# Fitting an antibody Fv to ribosomal protein bS20

The site on bacterial small ribosomal subunit protein bS20 poses an awkward chemical problem. Two helical stretches, a short loop and the chain's end mix a few hydrophobic side chains with many charged ones, and a binder must compensate for the water it strips from them.

Target: MPNIKSAAKRVEVTRKRTMRNTRIKSALKTTIRKFEEALKNASHDEARLKLRNAIRAIDKAVTKGVLHKNTASRKKSRLTKRFNKLTG

Starting Fv: VH: QVQLVQSGAEVKKPGASVKVSCKASGYISIYSAMHWVRQAPGQGLEWMGYIRPFDGKAKYHQNFKDRVTMTRDTSISTAYMELSRLRSDDTAVYYCARNAQDKDSWVRRLYWGQGTTVTVSS VL: DIVMSQSPSSLSASVGDRVTITCKSSQSLLDSDIKINFLAWYQQKPGKSPKLLIYWGSKRQSGVPDRFSGSGSGTDFTLTISSLQPEDFATYYCQQSTDGYTFGQGTKLEIK

Predicted starting complex, target first:
């Protein structure tokens, strides 16, 4: 009989990693949305704080292996450009 | 609410430089750009450029790019505009103006200082 | 650089008249991302700093009388004063803020 306990353990590890990755992606989407709302509805200082939080979330997603570094660089660049349009 | 207070009138000879200061009387976000606009007697408003306080980077109108320098000191909430190689047609009132920093970030409203008269004559 | 052209350069009108000032830009002022026209109208009286009247092409600044209205989009914009009052004697400027903050040359409004 195959090693059923080892197969069950691998399935559970994969399920836990999938749930973690989904939480990281959801948190990232939320921080980006909060920044975009702040561009419309908040002071420059609040919008800058939300930008910092979004950049930190993008960097965390790279560290956790949820985003590739090149994708992260493009996302950060886009958000920063949008903030800079606000200030200048 | 927040007032922009500019330095006093200046009289200069052609070829000299002038440096005008603009101090905020209260809190100004370092993300709120400071603009410089001039107006010669009987003439229109002429945008010269802006400086971003948080990183000190400036954007200049091409007509001034070779002669203007904009700087700031965020520790004293003060911006500076220096115009070099002055000519008689640089005689004007020089205004500082800042972007709004309240909500509705895309309004891009300007709040103006009182103006500084610079007279360039031989 | 974006060039702003105003018309007319000056005009004379009577109290109660409807006046119209036009402004044209060398490039579209409608931002494709946020769908806002970065066009403002300022009023300036002699010896005073400019006062904002209209932003985003058509939105009236708080405290500005409702006889002032803005219209247009893209490259063509209009300021209208529906019933001219004595205090409206001033010079009016359009201003773009899409790339830099350049002004039109101004329209001097004289009231008879």
């Amino acid at each position: 009989m195959p090693n059923i306990k080892s197969a069950a353990k691998r399935v559970e590890v994969t399920r836990k990693r999938t749930m973690r990755n989904t939480r990281i992606k959801s948190a990232l989407k939320t921080t980006i949305r909060k920044f975009e709302e702040a561009l419309k509805n908040a002071s420059h200082d609040e919008a800058r704080l939300k930008l910092r939080n979004a950049i930190r979330a993008i960097d965390k997603a790279v560290t956790k292996g949820v985003l590739h570094k090149n994708t992260a660089s493009r996302k950060k660049s886009r958000l920063t450009k949008r903030f800079n349009k606000l200030t200048g | 609410q927040v007032q922009l207070v500019q330095s006093g009138a200046e009289v200069k000879k052609p070829g000299a430089s002038v440096k005008v200061s603009c101090k905020a009387s209260g809190y100004i976000s370092i993300y709120s750009a400071m603009h410089w606009v001039r107006q010669a007697p009987g003439q229109g408003l002429e945008w010269m450029g802006y400086i971003r306080p948080f990183d000190g980077k400036a954007k200049y109108h091409q007509n001034f790019k070779d002669r203007v320098t904009m700087t700031r000191d965020t520790s004293i909430s003060t911006a500076y505009m220096e115009l070099s190689r002055l000519r008689s047609d640089d005689t004007a009132v020089y205004y500082c103006a800042r972007n709004a920093q309240d909500k509705d970030s895309w309004v891009r409203r300007l709040y103006w200082g009182q103006g500084t008269t610079v007279t360039v004559s031989s | 650089d974006i060039v702003m052209s105003q018309s007319p350069s000056s005009l004379s009108a009577s109290v109660g008249d409807r006046v119209t000032i036009t402004c044209k830009s060398s490039q579209s002022l409608l931002d494709s991302d946020i769908k806002i026209n970065f066009l403002a109208w300022y009023q300036q009286k002699p010896g005073k700093s400019p006062k904002l009247l209209i932003y985003w092409g058509s939105k009236r600044q708080s405290g500005v009388p409702d006889r002032f209205s803005g219209s247009g989009s893209g490259t063509d914009f209009t300021l209208t004063i529906s019933s001219l009052q004595p205090e409206d004697f001033a010079t009016y400027y359009c201003q773009q803020s899409t790339d830099g903050y350049t002004f039109g040359q101004g329209t001097k409004l004289e009231i008879k």

All structures and binding changes here are computed predictions, with nothing measured at the bench. Numbering is sequential along each chain. Binder residues carry VH or VL, and unlabelled residues are the target's. Each step mutates the parent, the best design so far.

## VH tyrosine 31 to arginine, VH tyrosine 50 to leucine

When these mutations are introduced, the predicted complex is weaker. In the parent, VH Tyr31 in CDR-H1 lies against Asp45, Arg48 and Phe83, while VH Tyr50 meets Gly88. The variant has no reliable placement, so repulsion from Arg48 is only a guess.

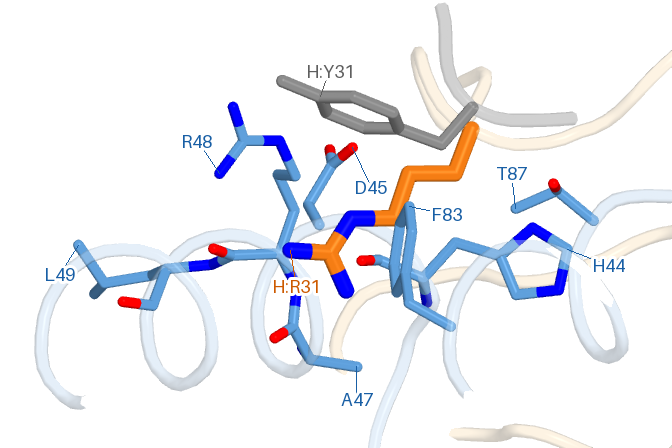
VH tyrosine 31 (gray) to arginine (orange), laid onto the parent's pose, with target Asp45, Arg48 and Phe83 in blue. Each close-up shows one of several predicted models, with close polar atoms joined by dashes; the description keeps to bonds found in a majority of the models.

## VH lysine 103 to asparagine, VH aspartate 104 to tryptophan

Should both be made, recognition is expected to deteriorate. In CDR-H3, VH Lys103 rests on Ala42, and VH Asp104 has no lasting target contact. Tryptophan might disturb the loop, but the variant's geometry is too uncertain to tell.

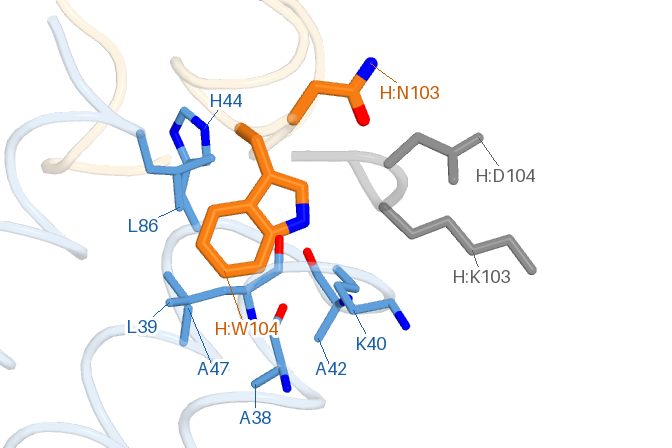
VH lysine 103 to asparagine and aspartate 104 to tryptophan, overlaid on the parent's pose near Lys40, Ala42 and His44.

## VH tyrosine 50 to glutamine, VH arginine 108 to glutamate

The prediction flags a possible affinity loss. VH Arg108 donates a hydrogen bond to the Lys85 backbone, which glutamate cannot do, and the ring against Gly88 goes too. Either could matter; no dependable pose emerges.

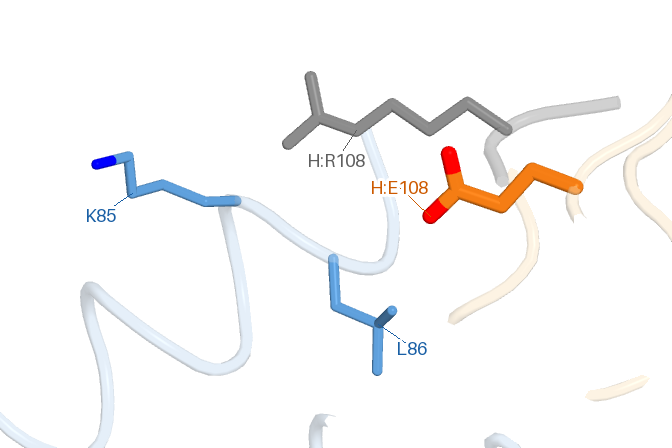
VH arginine 108 to glutamate, overlaid on the parent's pose beside Lys85 and Leu86.

## VH tyrosine 31 to tryptophan, VL aspartate 31 to alanine

By the model's reckoning, this variant binds more weakly than the parent. Alanine cannot keep the salt bridge from VL Asp31 to Lys85, and tryptophan may fit poorly beside Phe83, though the new contacts are unresolved.

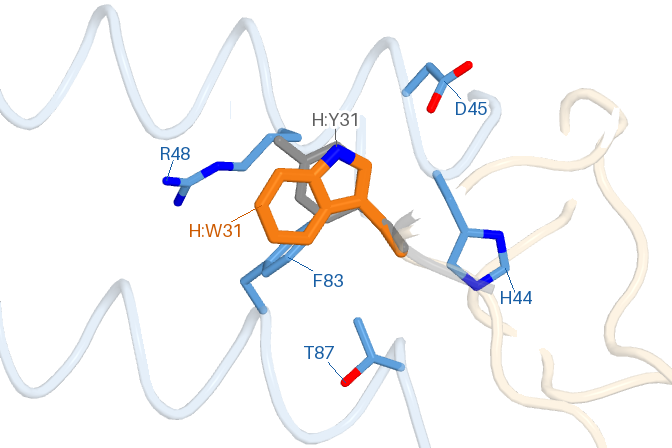
VH tyrosine 31 to tryptophan, with Asp45, Arg48 and Phe83.

## VH serine 32 to asparagine, VL aspartate 31 to glutamate

With these in place, the modelled complex is weaker. VH Ser32 only grazes His44, and glutamate retains the charge that pairs with Lys85. Both side chains grow, so fit may be the trouble, but there is no trustworthy structure to confirm it.

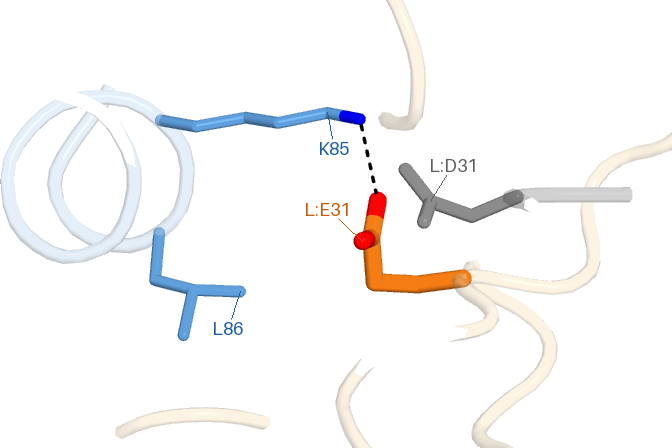
VL aspartate 31 to glutamate, with Lys85 and Leu86.

## VH lysine 103 to aspartate, VL aspartate 31 to serine

Make these two mutations, and predicted recognition deteriorates sharply. One shortens the side chain on Ala42 and reverses its charge; the other removes the acid facing Lys85. The variant cannot be placed reliably, leaving the size of the drop unexplained.

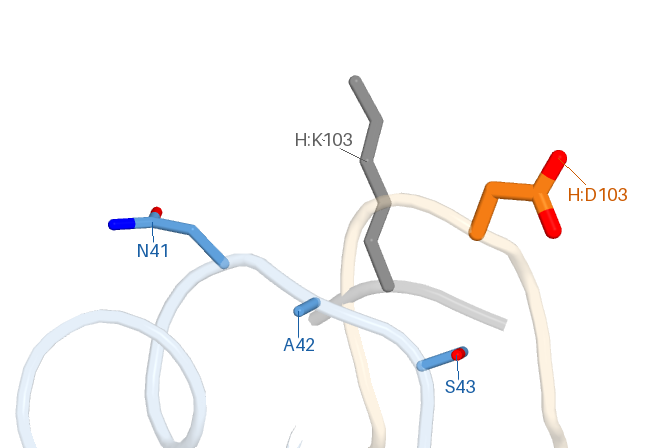
VH lysine 103 to aspartate, overlaid on the parent's pose beside Asn41, Ala42 and Ser43.

## VH tyrosine 27 to asparagine, VH tyrosine 31 to aspartate

A possible loss of affinity is the computed verdict. VH Tyr27 hydrogen-bonds to Asp45, which asparagine may be too short to reach, and aspartate would bring like charge near that same acid. The resulting pose is uncertain.

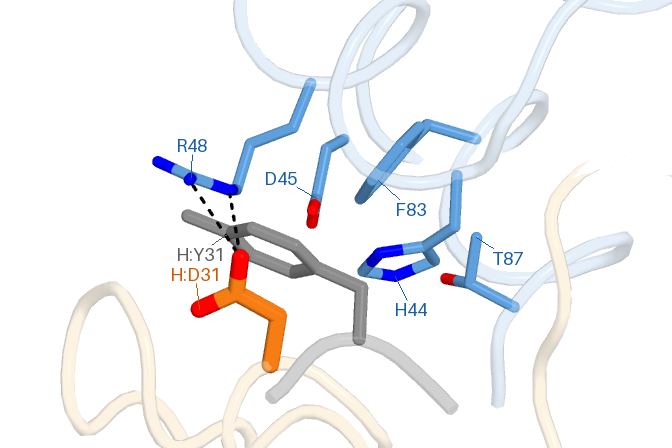
VH tyrosine 31 to aspartate, with His44, Asp45 and Arg48.

## VH tyrosine 31 to aspartate, VH serine 32 to leucine

The model rates this variant a weaker binder than the parent. The ring against Phe83 is again gone, and leucine adds bulk where serine brushed His44. Without a settled pose, neither effect can be traced.

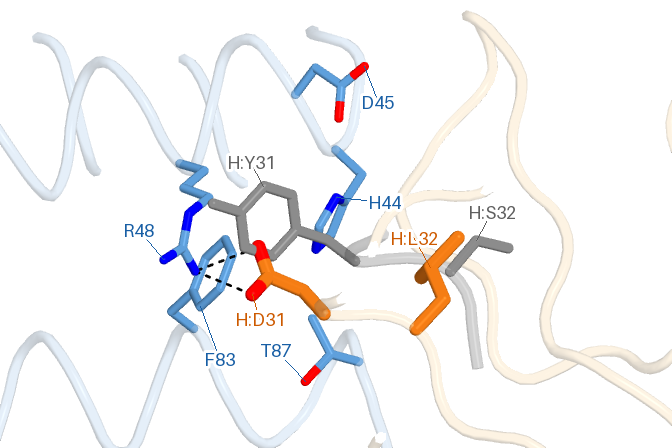
VH tyrosine 31 to aspartate and serine 32 to leucine, with His44, Asp45 and Phe83.

## VH tyrosine 31 to glutamine, VH tyrosine 50 to serine

When both tyrosines are replaced, the predicted complex loosens. Its arrangement is unclear, but these substitutes are neutral, which suggests that lost aromatic packing carries a cost even without charge repulsion.

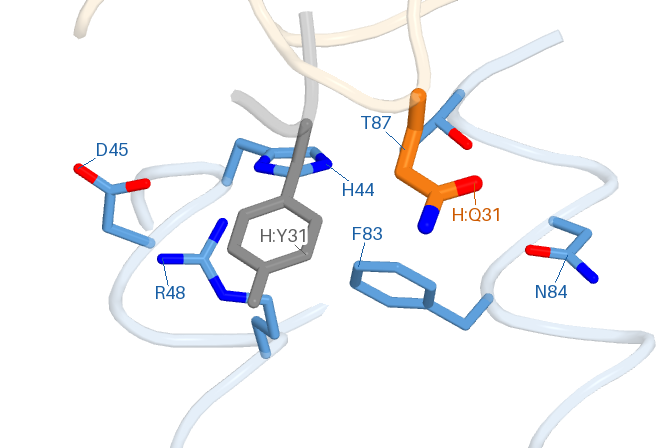
VH tyrosine 31 to glutamine, with Asp45, Arg48 and Phe83.

## VH arginine 52 to lysine, VH asparagine 99 to leucine

Should this pair be made, recognition is predicted to improve greatly, and the variant becomes the parent. Previously VH Arg52 only skimmed Asn84 and Thr87, as VH Asn99 did His44 and Thr87. Now the lysine hydrogen-bonds to Thr87 and the Asn84 backbone, while the leucine nestles against His44, Thr87 and Gly88.

Elsewhere, VH Ser32 gains a hydrogen bond to His44, and VH Arg108 and VL Phe38 close onto Leu86. A compact amine and a nonpolar neighbour plausibly seat the target's C-terminal end better, though neither mutation can be credited alone.

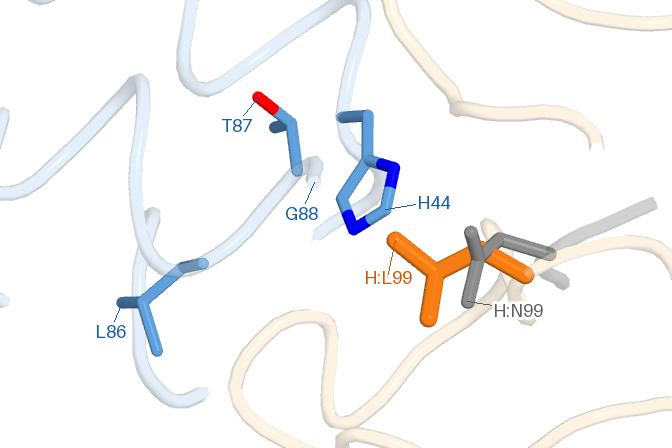
VH asparagine 99 to leucine, with His44, Thr87 and Gly88.

## VH tyrosine 27 to arginine, VH alanine 33 to leucine

Here the model flags a possible large affinity loss. VH Tyr27 touches and hydrogen-bonds to Asp45, while VH Ala33 sits against Gly88 and shares a main-chain hydrogen bond with Thr87. Leucine could push those backbones apart, and arginine may replace the ring poorly, but no credible pose tests either idea.

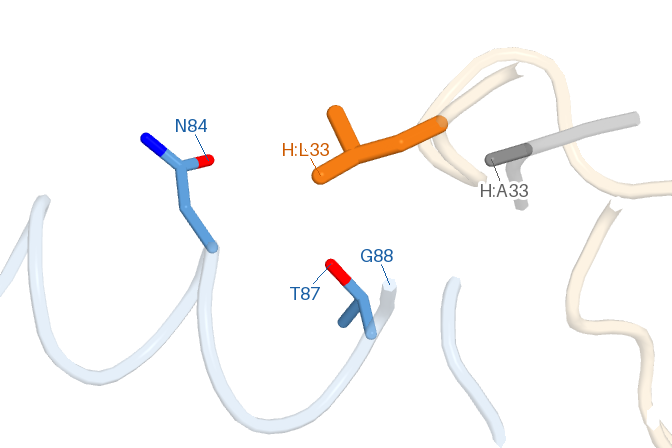
VH alanine 33 to leucine, with Asn84, Thr87 and Gly88.

## VL phenylalanine 38 to tyrosine, VL serine 97 to threonine

By the model's reckoning, this variant is a stronger binder, and both mutations are carried forward. VL Tyr38 covers Lys85 and Leu86 as phenylalanine did, and VL Thr97 just reaches Lys85, where serine had no steady contact.

These local changes explain little, but the pose shifts. VH His35 and VH Gln101 gain hydrogen bonds to the backbones of Gly88 and Ala42, respectively, and VH Tyr31 settles against Asp45. VH Ala33 and VH Tyr50 leave Gly88, and VH Lys52 loses its bond to Asn84. The benefit may lie in this reseating.

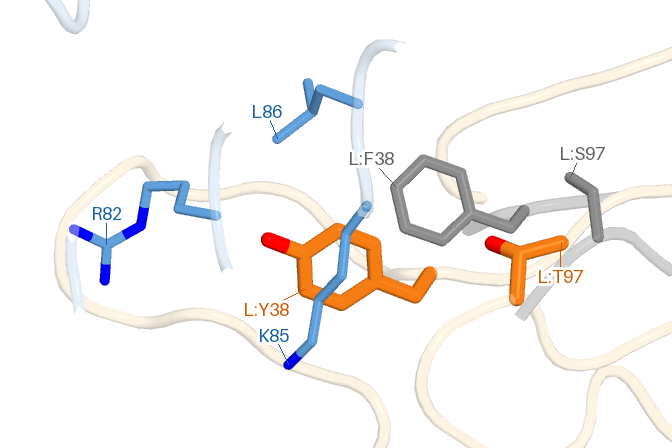
VL phenylalanine 38 to tyrosine and serine 97 to threonine, with Arg82, Lys85 and Leu86.

## VL isoleucine 34 to valine, VL threonine 97 to alanine

When both side chains are trimmed, the computed complex is weaker. VL Ile34 lies against Glu36 and Arg82, its backbone bonding to Lys40. Valine merely brushes Lys40, and alanine loses touch with Lys85. The pose shifts and several contact changes from the previous step reverse, suggesting that one or both residues support the parent's seating.

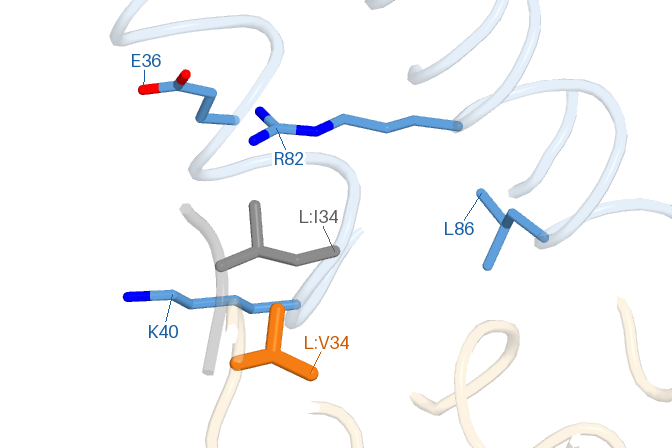
VL isoleucine 34 to valine, with Glu36, Lys40 and Arg82.

## VL isoleucine 34 to glutamine, VL tryptophan 56 to tyrosine

If these are made, recognition is expected to decline. VL Trp56 in CDR-L2 spans Lys40 and Leu86, but neither the tyrosine nor the glutamine holds a steady target contact. This patch seems to prefer nonpolar bulk, perhaps because its charged side chains also offer hydrocarbon stems.

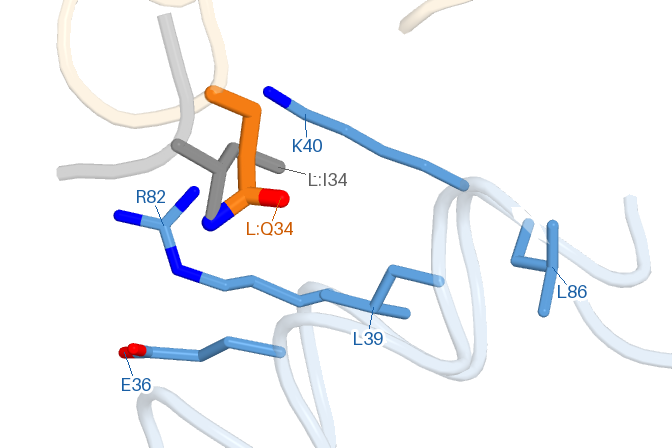
VL isoleucine 34 to glutamine, with Glu36, Lys40 and Arg82.

## VH tyrosine 31 to aspartate, VL isoleucine 36 to glutamine

The prediction points to a possible steep fall in affinity. VH Asp31 still touches Phe83 and forms a salt bridge with Arg48, but sits close to the like charge of Asp45. VL Gln36 gives up isoleucine's contact with Lys40, the pose shifts, and VH Gln101 loses its bonds to Ala42 and His44. The new salt bridge apparently cannot repay these combined costs.

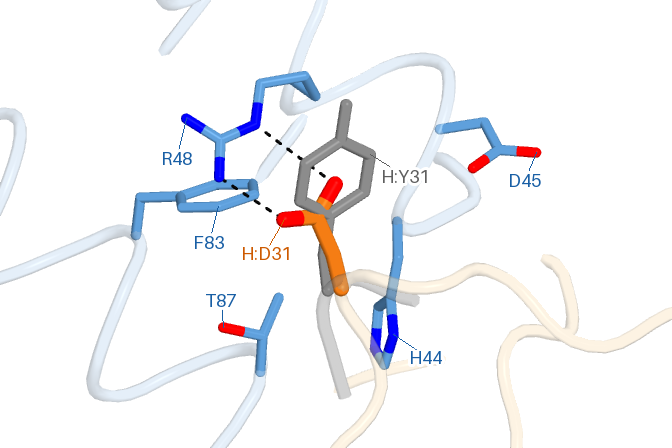
VH tyrosine 31 to aspartate, with Asp45, Arg48 and Phe83.

## What this target wants

The best design combines VH arginine 52 to lysine, VH asparagine 99 to leucine, VL phenylalanine 38 to tyrosine and VL serine 97 to threonine. It is predicted to bind far better than the start, with moderate confidence in its interface.

Final Fv: VH: QVQLVQSGAEVKKPGASVKVSCKASGYISIYSAMHWVRQAPGQGLEWMGYIKPFDGKAKYHQNFKDRVTMTRDTSISTAYMELSRLRSDDTAVYYCARLAQDKDSWVRRLYWGQGTTVTVSS VL: DIVMSQSPSSLSASVGDRVTITCKSSQSLLDSDIKINYLAWYQQKPGKSPKLLIYWGSKRQSGVPDRFSGSGSGTDFTLTISSLQPEDFATYYCQQTTDGYTFGQGTKLEIK

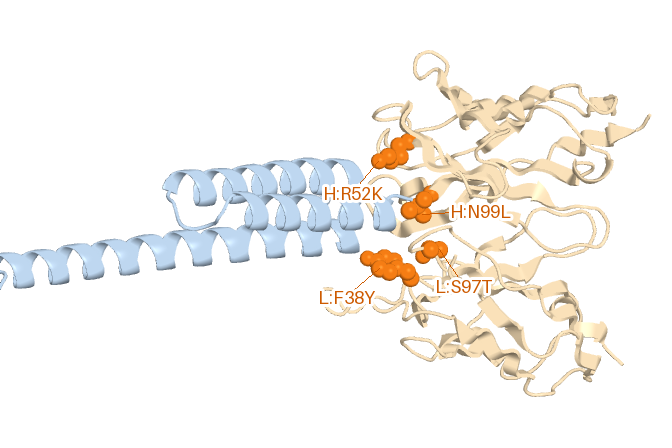
The final complex, target pale blue and binder pale orange, with side chains that differ from the start as orange spheres.

The predictions favor leucine at VH 99 against His44 and Thr87, paired with lysine at VH 52, and tyrosine at VL 38 over Lys85 and Leu86, paired with threonine at VL 97. They favor keeping tyrosines at VH 27 and 31 around Asp45, a small residue at VH 33, and nonpolar bulk at VL 34, 36 and 56 around Lys40. VH His35, VH Gln101 and VH Arg108 supply hydrogen bonds to the target's backbone, while VL Asp31 and VL Asp33 pair with Arg82 in the final pose.

They disfavor an acid at VH 31, smaller or more polar residues at VL 34, and replacing VL Asp31. Because every mutation comes with a partner, these single-position preferences remain inferences.